Redesigning a minibinder against a thioredoxin family protein

The target is a thioredoxin family protein from Gammaproteobacteria.

Target sequence: MSCALLALTLAASPAAGADDELLRALPAYATAFDTGRDPQADLVAARAGAAAAGHRVLVMVGGDWCVWCFLLDRHLKMDPEAARLFYGGFEVLRVYYGDDNTNQDFLARFPEFHLFPHFFVVDSAGSVLASIDADVIIGDARYDTALIRELVHQWGPASR

Starting minibinder sequence: QKLKLSEEKKEEFRKFFLENFPNGPTPKSLEKFYEKYSPIFERVLGLFRKHAKFLSPKESKEERKKALEDFVEAFLKAL

Computed backbone of the complex, before any changes:
Amino acid sequence: MSCALLALTLAASPAAGADDELLRALPAYATAFDTGRDPQADLVAARAGAAAAGHRVLVMVGGDWCVWCFLLDRHLKMDPEAARLFYGGFEVLRVYYGDDNTNQDFLARFPEFHLFPHFFVVDSAGSVLASIDADVIIGDARYDTALIRELVHQWGPASR
Amino acid sequence: QKLKLSEEKKEEFRKFFLENFPNGPTPKSLEKFYEKYSPIFERVLGLFRKHAKFLSPKESKEERKKALEDFVEAFLKAL
């Protein structure tokens, strides 16, 4: 009973050296793509969290099949500054898209997208402010912390 | 600097990709790919982005299979 669950929880947090407290404080919808979650309910919660922090929601569409989602997570693991920017600068909401569940009822109200991961910036009032391809934070064939910083600077803070 | 791979190693790479990705990747297969091939992976990351269609659920399974074959050949050629 407890040993298997304990092992899973210990394995879930090895990535975040100096940022362990930040990652442990994240809501479940921020760190995993889960086909069983309700993204509409998660967006309500994420908007409240964004309002409290003075930030916006970054909706990240992808899945556990998504190579560039995996590479982002590895980049955030290897570079604590990138993790602080990404998770500390946005209320992050991961929304699964895949063969099992396209979440089309939720995603139909957003602009069309084609590649993964895809990002939408949503303010605390629920308005979609931007539709952003992951390429904006990918430099010379890899994720780039300076580009992540620019994304957060441009879109993270709420204007009021 | 290009890596020279024997024909045996190239066939090993083809087999790995075709066996682990034909129905889409999993967290386990992505982690296994990165760990096994990270030196080569780090050198040719741009091809992954160009050929991401083999991993995309927006493409049909038939299109993904063709794209996977194209990716494997492009990756081996770039080495």

All structures and effects on binding here are a model's predictions, presumably reasonable guesses but not measurements.

The first round made the replacement S38L, at a binder loop serine that had no lasting contact with the target. With it in place, the binder was predicted to bind worse. Leucine made no lasting contact either, while the binder's Tyr34 gained target Leu71 and its Phe48 lost target Val67. The cost may have been indirect, and the replacement was dropped.

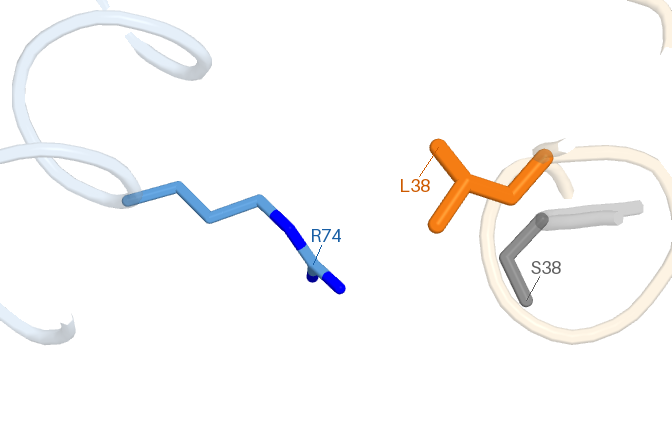
S38L near target Arg74, with the old side chain in gray, the new one in orange and the target's residues in blue. Each close-up shows one of several predicted models, with close polar atoms joined by dashes; the discussion ignores those that don't recur across predictions.

Round two combined N23G, Y37L and F41D, all in binder loops. Only Phe41 had touched the target, at Leu71. The modelled interface bound better, and this became the parent sequence. None of the new residues held a steady contact, but the binder's Ile40 and Arg49 gained hydrogen bonds to target Arg142 and Asp140, and its Pro57 reached target Phe116. The binder may have settled into a better fit, though no single replacement could be credited.

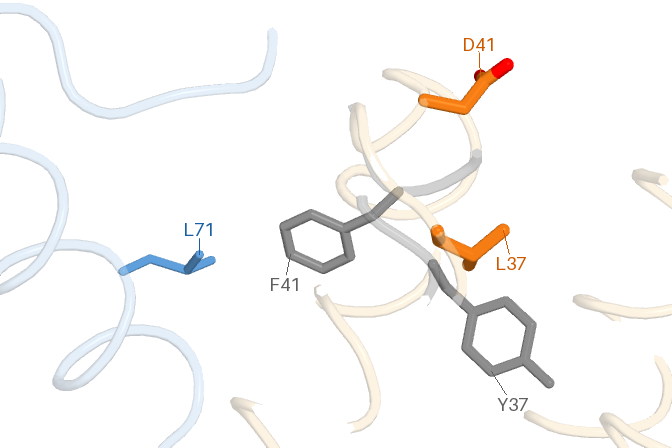
F41D and Y37L, shown with target Leu71.

Round three tried L30K, at a leucine in the binder's second helix that rested against target Val67 and Phe70. The variant was predicted to be far less able to bind, and was discarded. It could not be placed on the target with confidence. Burying a charge against two nonpolar side chains was probably too costly.

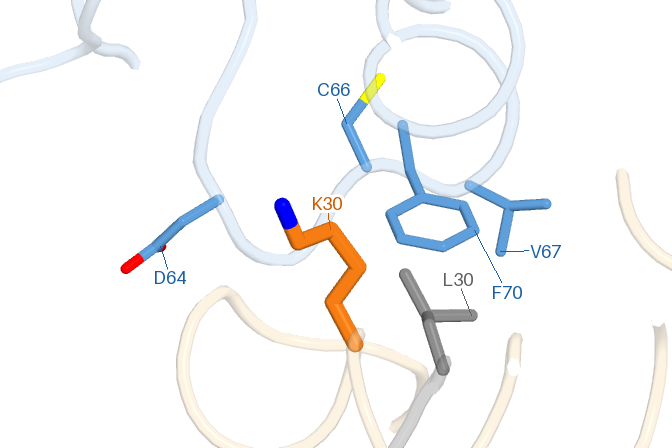
L30K, laid onto the parent's pose, with target Asp64, Cys66, Val67 and Phe70.

Round four brought N20M, G24K and L55D. The binder's Asn20 and Gly24 had no regular target partners, while its Leu55 lay against target Val67. In the modelled complex, the variant bound about as favorably as the parent sequence, which was kept. Lys24 formed a salt bridge with target Asp100 and a hydrogen bond to Tyr96, and both Lys24 and Asp55 touched target Trp65. Losses elsewhere, including the binder's Leu45 contacts with target Trp68 and Ala141, may have offset the gains.

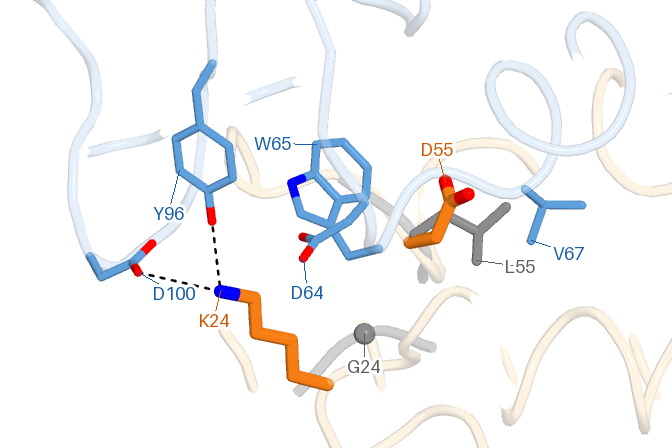
G24K and L55D, with target Asp64, Trp65, Val67, Tyr96 and Asp100.

Round five tested L30F, replacing the binder leucine that met target Val67 and Phe70. With this replacement, predicted binding was far worse, and leucine stayed. Phenylalanine kept both contacts and added target Leu71, so the contacts alone did not explain the result. Together with L30K, it suggested that this site needs leucine's size and shape as well as its nonpolar character.

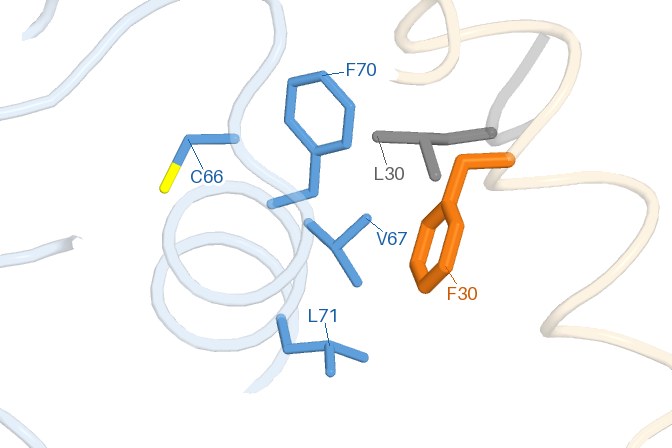
L30F among target Cys66, Val67, Phe70 and Leu71.

Round six made P27Y, K28E, R49K and L55V. The binder's Pro27 had touched target Asp64, Lys28 had no steady partner, and Leu55 met target Val67. Its Arg49 lay on target Trp68, paired with Asp135 and hydrogen-bonded to the backbone of Gly139 and Asp140. The computed interface bound better, and all four were carried forward.

Tyr27 spread across target Asp64, Phe70 and Asp73, hydrogen-bonding to Asp73 and the backbone of Asp64, Cys69 and Phe70. Unlike proline, tyrosine offers both a backbone NH and a hydroxyl for such bonds. Lys49 retained target Trp68 and Asp135 without the backbone bonds, Val55 shifted to target Trp65, and Glu28 stayed uninvolved. The tyrosine was a plausible contributor, but it was not tested alone.

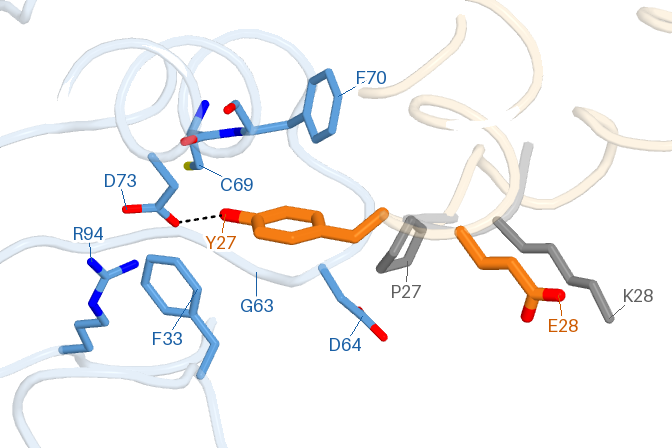
P27Y and K28E, with target residues including Asp64, Cys69, Phe70 and Asp73.

Round seven combined Y34K, L45W and S56L. The binder's Tyr34 had covered target Phe70, Leu71 and Arg74, its Leu45 sat against Trp68, Leu71, Ala141 and Arg142, and its Ser56 grazed Trp65 and Phe116. The variant was expected to be much less able to bind and was set aside. No reliable placement emerged. Lysine may have been repelled by target Arg74, or tryptophan may have overfilled the leucine's space.

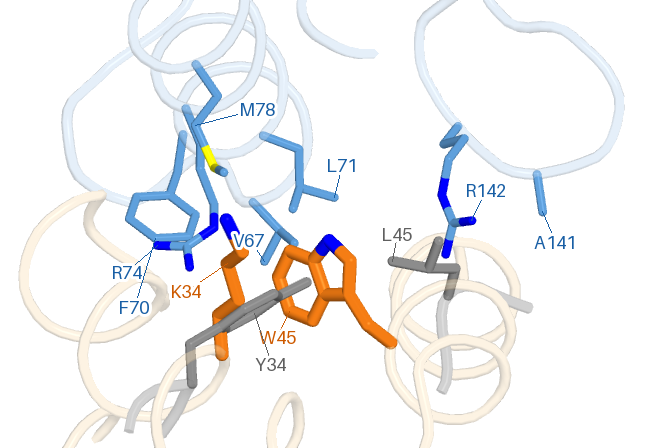
L45W and Y34K, laid onto the parent's pose, with target Phe70, Leu71, Arg74, Ala141 and Arg142.

Round eight tried N20M alone, at a position in the binder's first helix with no stable target contact. In the model, it bound less favorably than the parent sequence and was not kept. Methionine also stayed off the target, and the binder's Pro25 gained a contact with target Trp65. Neither accounted for the decline.

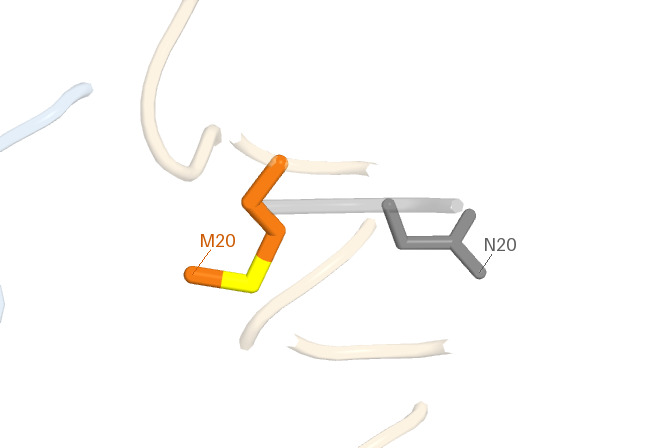
N20M, with no target residue close enough to be drawn.

Round nine made V55D, at the binder valine that touched target Trp65. With aspartate in place, the binder was predicted to bind better, and this became the parent sequence. Asp55 kept Trp65, reached target Val67 and hydrogen-bonded to its backbone. The binder's Phe48 and Phe54 also gained contacts with target Trp68 and Val67, respectively. A short carboxylate can accept a hydrogen bond from a backbone NH, which valine's side chain cannot do. In round four, Asp55 had lacked this bond and brought no net gain in different company, so its benefit probably depended on its surroundings.

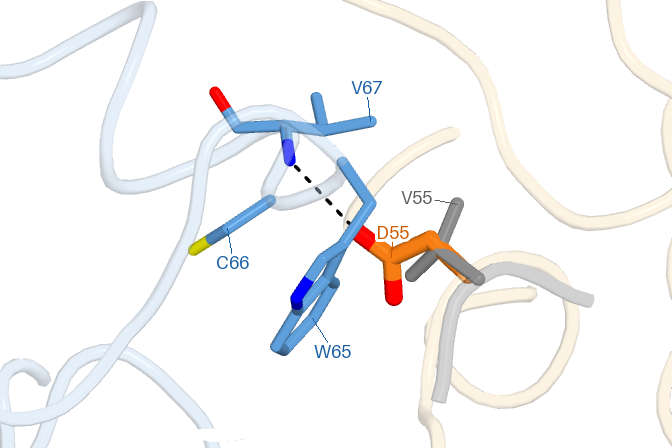
V55D beside target Trp65, Cys66 and Val67.

Round ten tested L45V in the binder's third helix, where leucine contacted target Leu71, Ala141 and Arg142. The modelled interface bound far worse, so leucine was retained. Valine touched target Trp68, Ala141 and Arg142 but missed Leu71, and the binder's Lys49 lost its salt bridge to target Asp135. Shorter and less suited to helices, valine probably loosened this part of the interface.

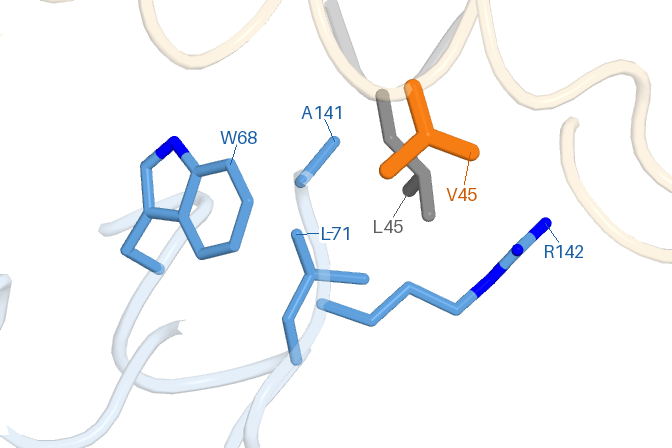
L45V with target Trp68, Leu71, Ala141 and Arg142.

Round eleven joined Y34A, S38L and L45V. The binder's Tyr34 had lain across target Phe70, Leu71 and Arg74, Ser38 had no regular partner, and Leu45 met target Leu71, Ala141 and Arg142. The variant was predicted to be far less able to bind and was dropped. Ala34 only brushed target Phe70 and Arg74, Leu38 skimmed Arg74, and Val45 held just Trp68 and Ala141. Losing the ring likely hurt, but the other two replacements had each been unfavorable alone, leaving alanine's share unknown.

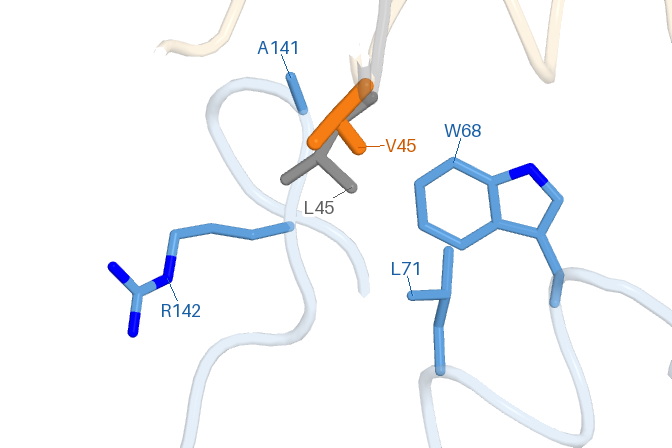
The L45V replacement of this round, with target Trp68, Leu71, Ala141 and Arg142.

Round twelve introduced Y27V, E42G, L45I and F48Y. In the binder, Tyr27 had held its hydrogen-bond network, Glu42 paired with target Arg142, Leu45 met target Leu71, Ala141 and Arg142, and Phe48 rested on target Val67 and Trp68. The variant's computed binding was much less favorable, and the parent sequence stood. The model found no trustworthy arrangement of the complex. Removing a hydroxyl and a charge while reshaping two nonpolar contacts may have disturbed too much at once.

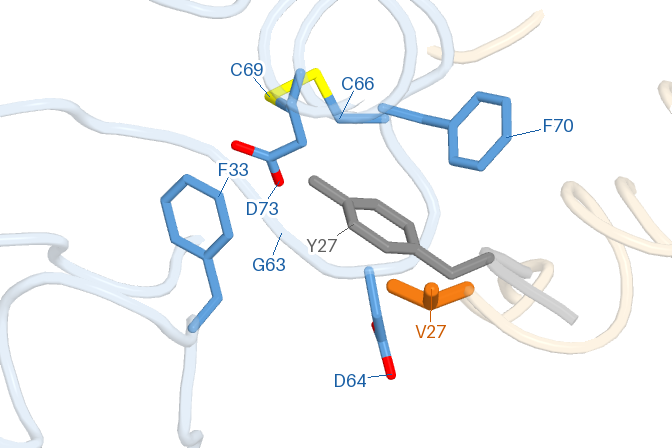
Y27V with target residues including Asp64, Cys69, Phe70 and Asp73.

Round thirteen made E31R, E42L, K49A and D55N. The binder's Glu31, Glu42 and Lys49 had formed salt bridges with target Arg74, Arg142 and Asp135, respectively, and its Asp55 bonded to the backbone of target Val67. With these replacements, the binder was predicted to bind far worse, and none was kept. All three bridges and the backbone bond disappeared. Arg31 still touched target Phe70, Ala49 met Val67, Asn55 kept Trp65, and Leu42 lost contact. A new bridge from the binder's Arg43 to target Asp140 apparently could not make up for the lost charge pairing.

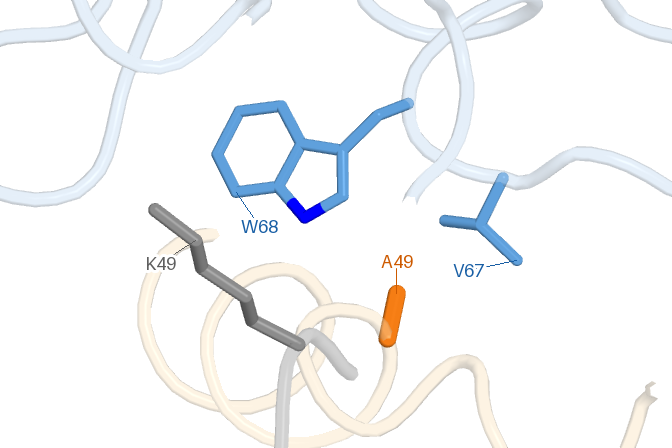
K49A near target Val67 and Trp68, with the old binder laid onto the new pose.

Round fourteen tried S56N, at a binder loop serine that lightly touched target Trp65, His114 and Phe116. The predicted interface bound about the same, and serine stayed. Asparagine leaned on target Phe116 and hydrogen-bonded to the backbone of His114. That bond may only have repaid the cost of displacing water.

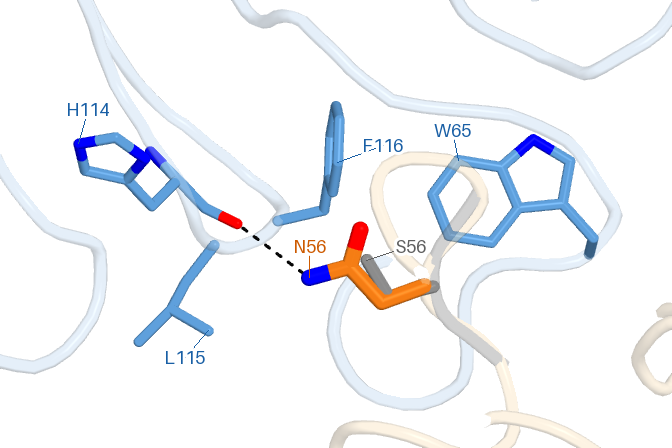
S56N with target Trp65, His114, Leu115 and Phe116.

Round fifteen tested A67N in the binder's fourth helix, where alanine had no persistent target contact. The variant was expected to be far less able to bind and was discarded. Asparagine made no contact either, so the interface offered no explanation. It favors helices less than alanine does and may have unsettled the binder's fold.

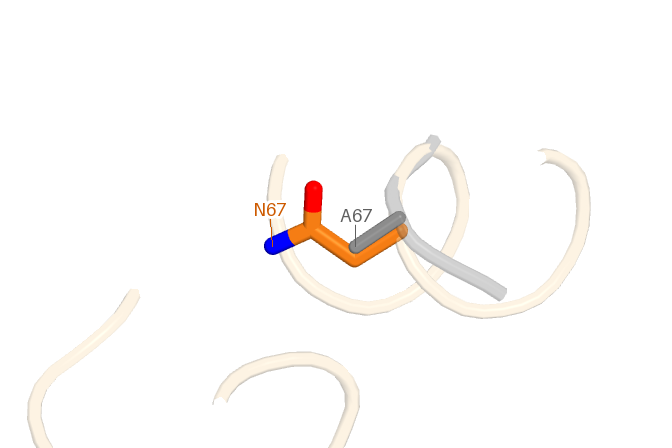
A67N in the binder, with no target residue close enough to be drawn.

Round sixteen combined F48Y, F54W and D55R. All three original binder residues had touched target Val67, with Phe48 also on Trp68 and Asp55 also on Trp65. In the modelled complex, the variant bound far less favorably and was not adopted. Tyr48 lost steady contact, Trp54 and Arg55 only grazed the target, and the binder's Leu45 lost target Ala141 and Arg142. The larger side chains probably fitted poorly, and arginine could not replace aspartate as a hydrogen-bond acceptor.

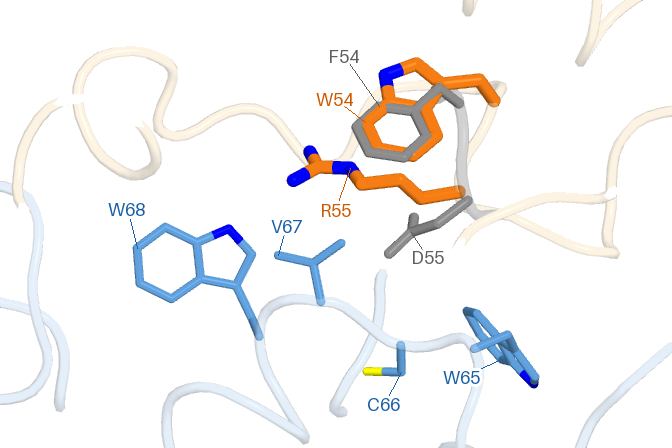
D55R and F54W, with target Trp65, Cys66, Val67 and Trp68.

Round seventeen made Y27E, L30K and K36I. The binder's Tyr27 had bonded to target Asp64, Cys69, Phe70 and Asp73, its Leu30 met target Val67 and Phe70, and its Lys36 had no steady partner. With these in place, predicted binding was far worse, and the parent sequence was kept. Glu27 lost the network and sat near the like charge of target Asp64, Lys30 held only Phe70, and Ile36 stayed off the target. Repulsion probably contributed, although L30K had already been very damaging alone.

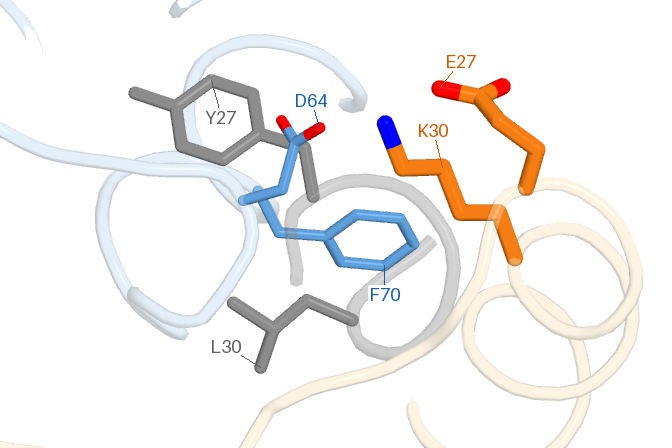
Y27E and L30K near target Asp64 and Phe70, with the old binder laid onto the new pose.

The best design came from round nine and carried N23G, P27Y, K28E, Y37L, F41D, R49K and L55D relative to the start. It was predicted to bind far better than the starting minibinder, with a confidently modelled interface.

Final sequence: QKLKLSEEKKEEFRKFFLENFPGGPTYESLEKFYEKLSPIDERVLGLFKKHAKFDSPKESKEERKKALEDFVEAFLKAL

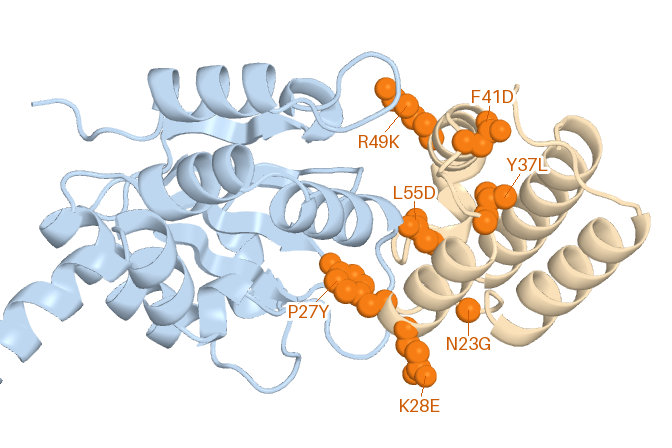
The whole final complex, with the target in pale blue, the binder in pale orange and the side chains that differ from the start as orange spheres.

The predictions favored a closely fitted nonpolar cover for target Val67, Trp68, Phe70 and Leu71, supplied by the binder's Leu30, Tyr34, Leu45, Phe48 and Phe54. The evidence was clearest for leucine at 30 and 45. They also favored hydrogen bonds to the target's backbone, from a tyrosine at binder position 27 and a short, acidic aspartate at 55.

The favored design matched charges too, pairing its Glu31, Glu42, Lys49 and Arg64 with target Arg74, Arg142, Asp135 and Asp99, respectively. Its Pro25, Pro57 and Lys58 covered the target loops around Trp65, Tyr97 and Phe116, though these three and Arg64 were never varied.

The predictions argued against charge or extra bulk at binder position 30 and a shorter side chain at 45. Less directly, they discouraged placing an acid beside target Asp64, stripping the salt bridges, or crowding target Val67. They also favored leaving the binder's Asn20, Ser38 and Ala67 in place, even though none held a steady contact with the target.